Interviewer: The site centres on a lysine in one of the target's helices. The target is RNA polymerase subunit sigma-70 from Thomasclavelia ramosa, possibly just one domain, and the binder is a nanobody, numbered sequentially along its chain.

Target: MRIPKKNLTAEQSRIREDLENQLKYKGLDGKYFQDLVEDYIFLLVKKDTLQEDIDENGVRITTYNSKGLPIEKKNESYDLLLKYNQQMIKILEYLGIKPSENTVSGGSDDEL

Starting binder: EVQLVESGGGLVQAGGSLRLSCVASGIDVGLNAMAWYRQPPGNERDWVATIVGGVTLYADSVKGRFTVSRDNAKNTLYLQMNSLEPEDTATYYCWDVDTGIWGQGTLVTVSS

What surrounds that lysine?

Designer: The target's Lys46 forms a salt bridge with the binder's Asp98 and a hydrogen bond with the backbone of its Leu31. The binder also covers the target's hydrophobic Phe42, Leu43, Leu80 and Tyr84. All structures and binding outcomes here are computed and have not been tested experimentally.

Interviewer: Each step edits the parent, meaning the best design so far. Does changing the binder's leucine 57 to histidine strengthen its hold?

Designer: No, predicted binding gets much weaker. Leu57, in CDR2, rests against the target's Tyr84 and Gln87, while the histidine variant has no reliable placement. A polar ring may be a poor substitute for leucine's greasy surface.

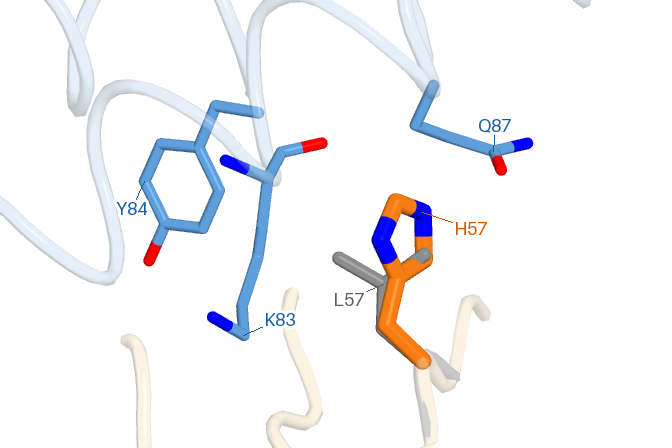
Leucine 57 to histidine, overlaid on the parent's pose near the target's Lys83, Tyr84 and Gln87, with the old side chain gray, the new one orange and target residues blue. Dashes in these pictures mark polar contacts in a single prediction; the text goes by what most predictions agree on, which may be fewer bonds.

Interviewer: With alanine 33 to threonine, does the binder become less sticky?

Designer: Yes, much less sticky in the prediction. Ala33, in CDR1, touches the target's Lys46, and with threonine the binding arrangement becomes uncertain. Threonine branches right beside the backbone, which may be awkward here.

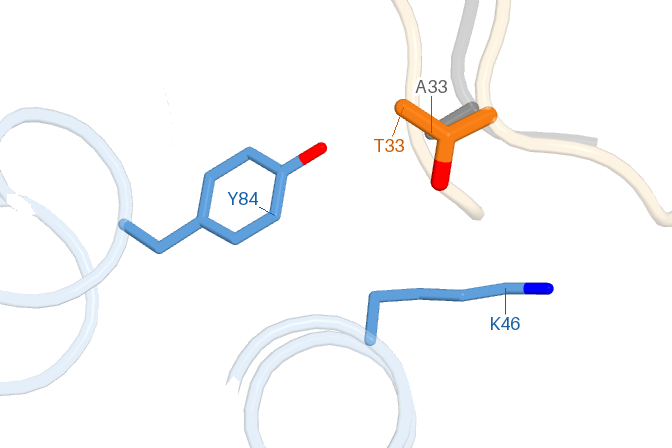
Alanine 33 to threonine, with the target's Lys46 and Tyr84.

Interviewer: Would you expect valine 97 to isoleucine to destabilise the complex?

Designer: Yes, it is likely destabilised. Val97, in CDR3, meets the target's Leu80. Isoleucine is just as hydrophobic, yet no convincing complex emerges, so perhaps its extra carbon does not fit.

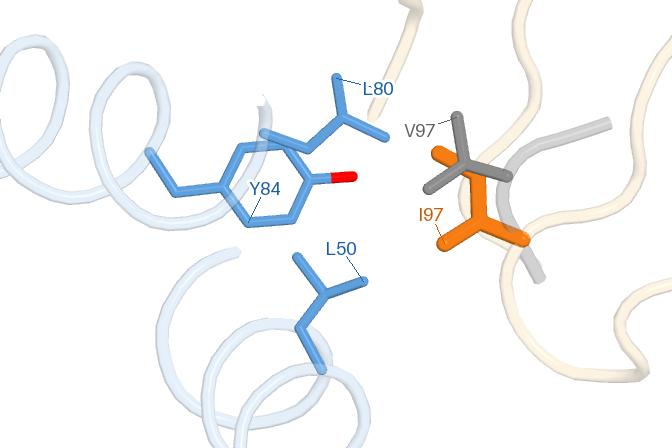
Valine 97 to isoleucine, with the target's Leu50, Leu80 and Tyr84.

Interviewer: Does aspartate 98 to phenylalanine tighten the binder's grip?

Designer: No, the modelled grip is far weaker. Asp98, in CDR3, lies against the target's Lys46 and pairs with its positive charge. Phenylalanine cannot form that salt bridge, and the variant finds no dependable position.

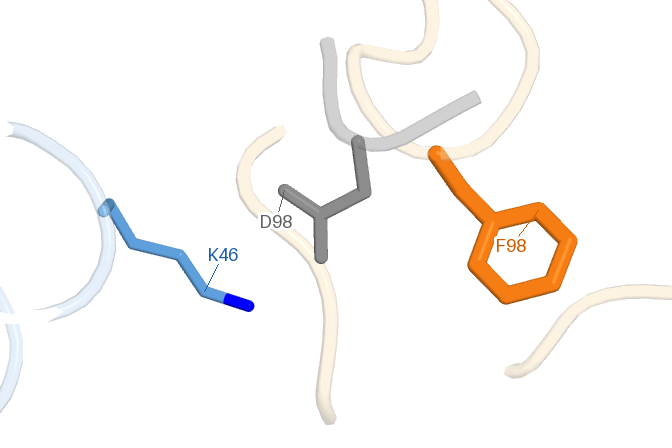
Aspartate 98 to phenylalanine, overlaid on the parent's pose, with the target's Lys46.

Interviewer: Is the binder less sticky with aspartate 98 to lysine?

Designer: Yes, it is predicted to be far less sticky, and its placement is unclear. The edit replaces a partner for the target's Lys46 with a like charge, probably turning attraction into repulsion.

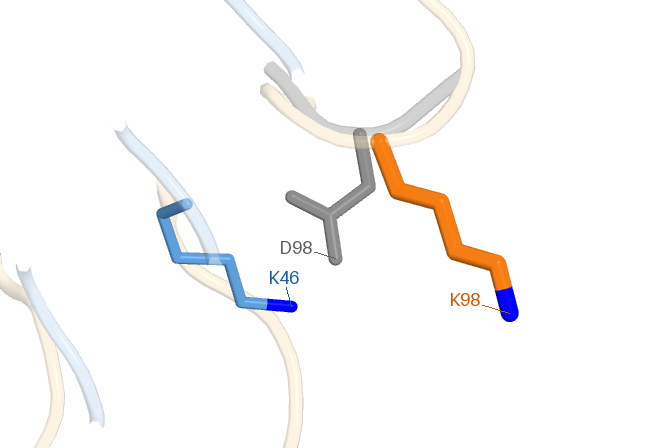
Aspartate 98 to lysine, overlaid on the parent's pose, with the target's Lys46.

Interviewer: Would glycine 30 to glutamate destabilise the complex?

Designer: No, the complex is likely stabilised, and this variant becomes the parent. Gly30, in CDR1, has no consistent contact, whereas glutamate brushes the target's Met1 and Phe42. Such light contact does not fully explain the gain.

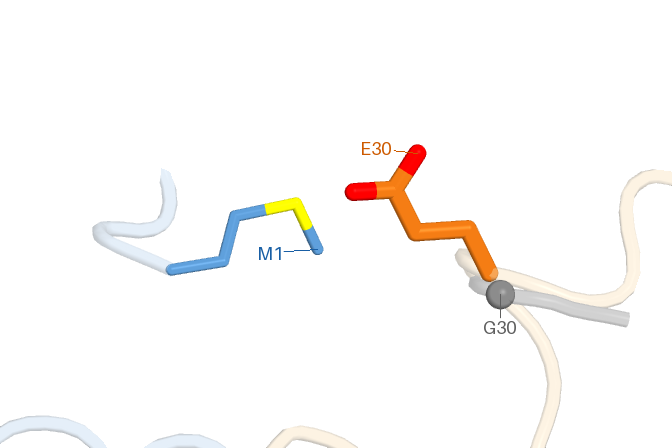
Glycine 30 to glutamate, with the target's Met1.

Interviewer: Does leucine 57 to methionine strengthen binding?

Designer: No, computed binding stays roughly where it was, so leucine remains. In this parent Leu57 touches the target's Lys83, Tyr84 and Gln87, and methionine meets the same residues. One nonpolar chain apparently stands in for the other.

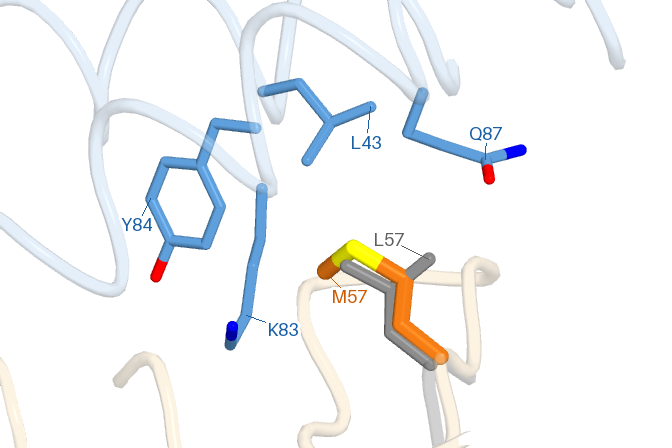
Leucine 57 to methionine, with the target's Leu43, Lys83, Tyr84 and Gln87.

Interviewer: With asparagine 32 to arginine, does the binder lose stickiness?

Designer: Yes, a large loss is predicted. Asn32, in CDR1, only grazes the target's Lys46, and the arginine variant cannot be placed with confidence. A long, positive side chain near that lysine could bring both crowding and repulsion.

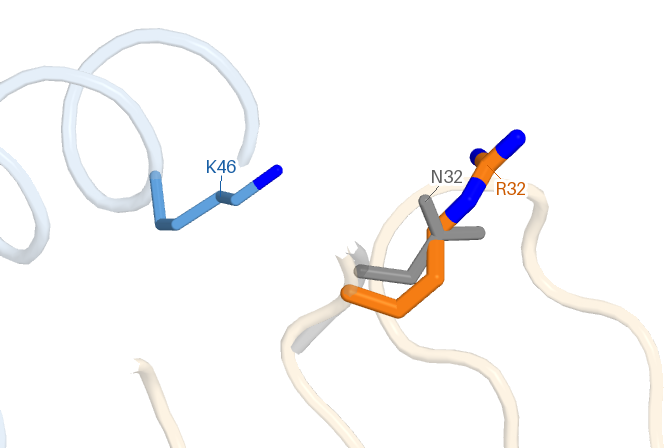
Asparagine 32 to arginine, with the target's Lys46.

Interviewer: Would you expect glycine 100 to lysine to make the complex less stable?

Designer: No, it is likely more stable, and the edit carries forward. Gly100, in CDR3, makes no lasting contact, but lysine reaches the target's Asp53. The opposite charges plausibly account for the gain, which comes even though the binder's Leu57 loses touch with the target's Tyr84.

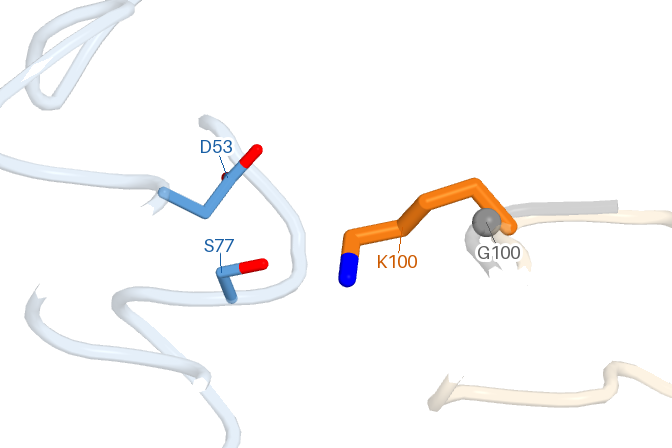
Glycine 100 to lysine, with the target's Asp53 and Ser77.

Interviewer: Does valine 52 to isoleucine improve the hold?

Designer: No, the predicted hold is much weaker. Val52, in CDR2, nestles among the target's Phe42, Leu43, Lys46 and Tyr84. Isoleucine keeps the hydrophobic neighbours but loses Lys46. I infer that valine already fills this space, and a larger side chain disturbs the fit.

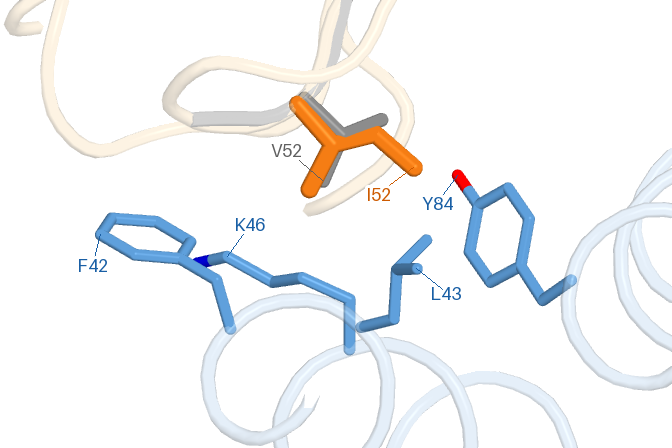
Valine 52 to isoleucine, with the target's Phe42, Leu43, Lys46 and Tyr84.

Interviewer: Does the binder become less sticky with aspartate 98 to tyrosine?

Designer: Yes, far less sticky, by the prediction. Tyrosine's hydroxyl can form hydrogen bonds, but it lacks the negative charge that aspartate offers the target's Lys46. As with phenylalanine, no trustworthy arrangement appears.

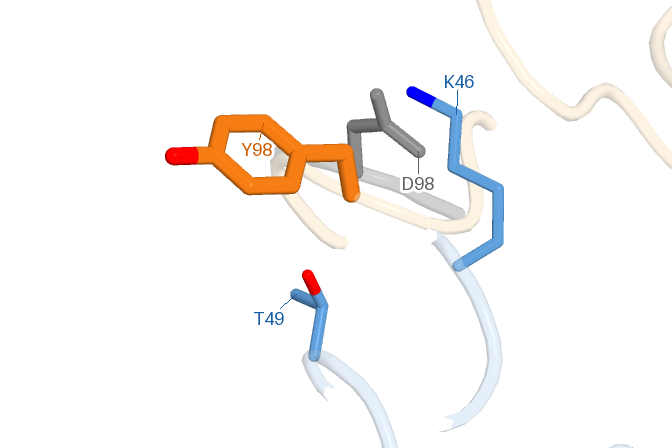
Aspartate 98 to tyrosine, overlaid on the parent's pose, with the target's Lys46 and Thr49.

Interviewer: Would alanine 33 to glutamine destabilise the complex?

Designer: No, it is likely stabilised, and this is the new parent. Glutamine keeps alanine's contact with the target's Lys46, leans on Tyr84, and hydrogen bonds to Thr49 and Tyr84. Unlike threonine, it is slim near the backbone and carries its polar group farther out, which probably lets it reach those partners.

Elsewhere, the binder's Leu57 regains the target's Tyr84, and its Trp95 loses Leu80. Asp98 no longer sits as snugly against Lys46, though their salt bridge survives.

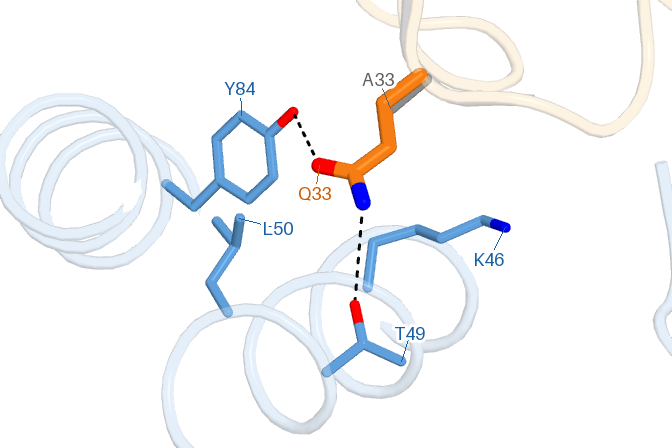
Alanine 33 to glutamine, with the target's Lys46, Thr49, Leu50 and Tyr84.

Interviewer: Does glycine 53 to alanine strengthen binding?

Designer: No, modelled binding gets far weaker. The binder's Gly53, in CDR2, just skims the target's Phe42, and adding a methyl group leaves the complex poorly defined. There may be no room, or the loop may need a backbone shape that glycine adopts most easily.

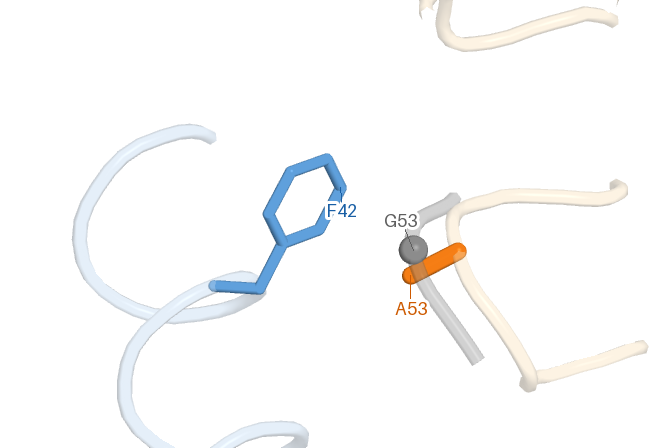
Glycine 53 to alanine, with the target's Phe42.

Interviewer: With aspartate 98 to serine, is the binder less sticky?

Designer: Yes, it is expected to be much less sticky. Serine is small and polar but cannot make the salt bridge to the target's Lys46, and the variant has no settled position. Bulk alone therefore seems unable to explain the losses at this position.

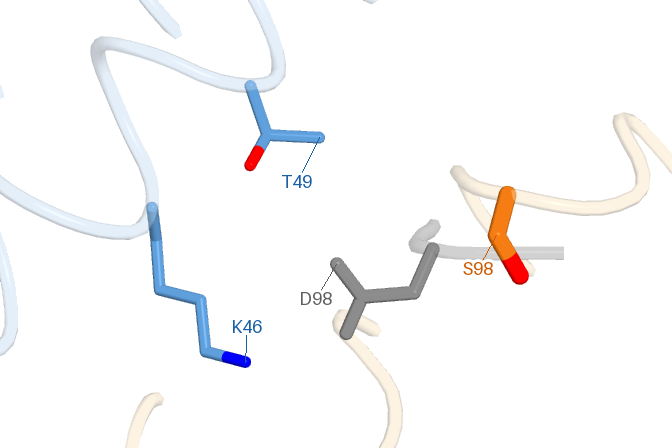
Aspartate 98 to serine, with the target's Lys46 and Thr49.

Interviewer: Would you expect leucine 57 to phenylalanine to destabilise the complex?

Designer: Yes, it is likely destabilised. The ring keeps leucine's contacts with the target's Tyr84 and Gln87 and adds Leu43 and Lys83. However, the binder's Thr50 trades the target's Tyr84 for Leu80, so the ring may gain its reach by disturbing a neighbour. Together with histidine and methionine, this suggests that a nonpolar chain suits the spot better than a ring.

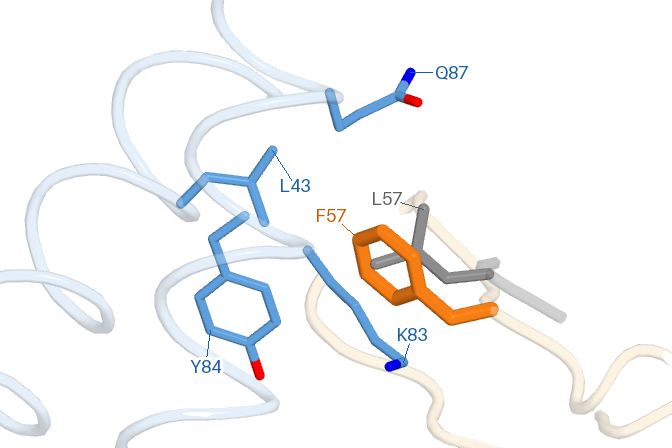
Leucine 57 to phenylalanine, with the target's Leu43, Lys83, Tyr84 and Gln87.

Interviewer: Does glycine 53 to leucine give a stronger hold?

Designer: No, the computed hold is far weaker. Leucine might seem a natural partner for the target's Phe42, which glycine only skims, but the variant cannot be reliably positioned. As with alanine, crowding or backbone strain could be responsible.

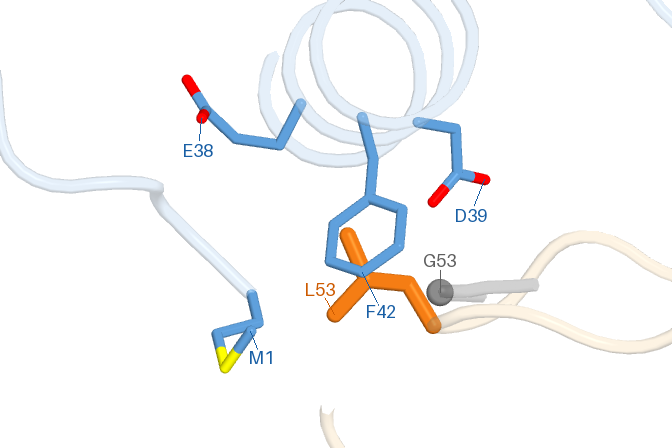
Glycine 53 to leucine, overlaid on the parent's pose, with the target's Met1, Glu38, Asp39 and Phe42.

Interviewer: Does aspartate 98 to glutamate make the binder less sticky?

Designer: Yes, much less sticky in the prediction. Glutamate keeps the salt bridge to the target's Lys46 and also lies against that residue, so the contacts do not explain the loss. Charge alone is apparently insufficient, and aspartate's shorter reach may matter too.

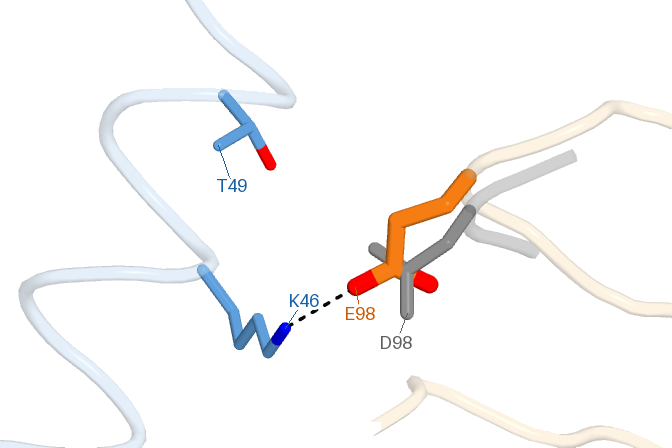
Aspartate 98 to glutamate, with the target's Lys46 and Thr49.

Interviewer: Which design comes out best overall?

Designer: The one combining glycine 30 to glutamate, glycine 100 to lysine and alanine 33 to glutamine. It is predicted to bind far better than the start, with a confidently modelled interface. In that structure, the binder's Glu30 and Leu31 rest against the target's Met1, while its Lys100 forms a salt bridge with Asp53 and a hydrogen bond with Ser77.

Final binder: EVQLVESGGGLVQAGGSLRLSCVASGIDVELNQMAWYRQPPGNERDWVATIVGGVTLYADSVKGRFTVSRDNAKNTLYLQMNSLEPEDTATYYCWDVDTKIWGQGTLVTVSS

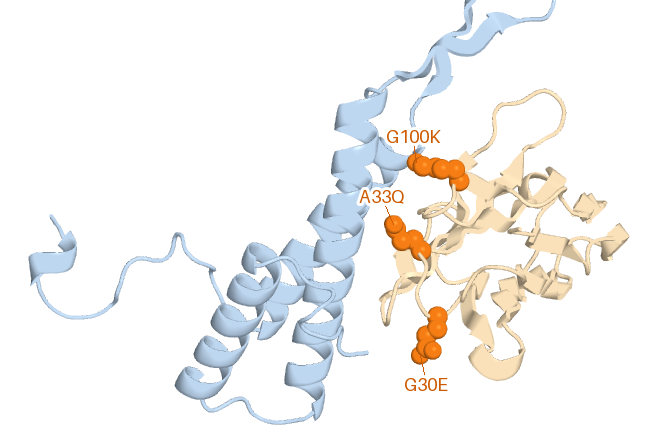
The whole final complex, with the target pale blue, the binder pale orange and the side chains that differ from the start as orange spheres.

Interviewer: What does this target want from a binder?

Designer: The predictions favor building around the target's Lys46, with aspartate at binder position 98, a backbone hydrogen bond from Leu31, and glutamine at 33 reaching on to the target's Thr49 and Tyr84. At the edges, they favor lysine at 100 facing the target's Asp53 and glutamate at 30 beside its Met1.

For the hydrophobic surface, they favor modest nonpolar side chains: valine at 52 among the target's Phe42, Leu43 and Tyr84, valine at 97 against Leu80, and leucine or methionine at 57 over Tyr84 and Gln87. The binder's Tyr37, Trp47, Thr50, Val55 and Trp95 complete the interface, though no step tests alternatives to them.

They favor keeping the binder's Gly53 and avoiding isoleucine at 52 or 97, rings at 57, threonine at 33 and arginine at 32. Every replacement tried for Asp98 is predicted to bind far worse, even the one that keeps its charge.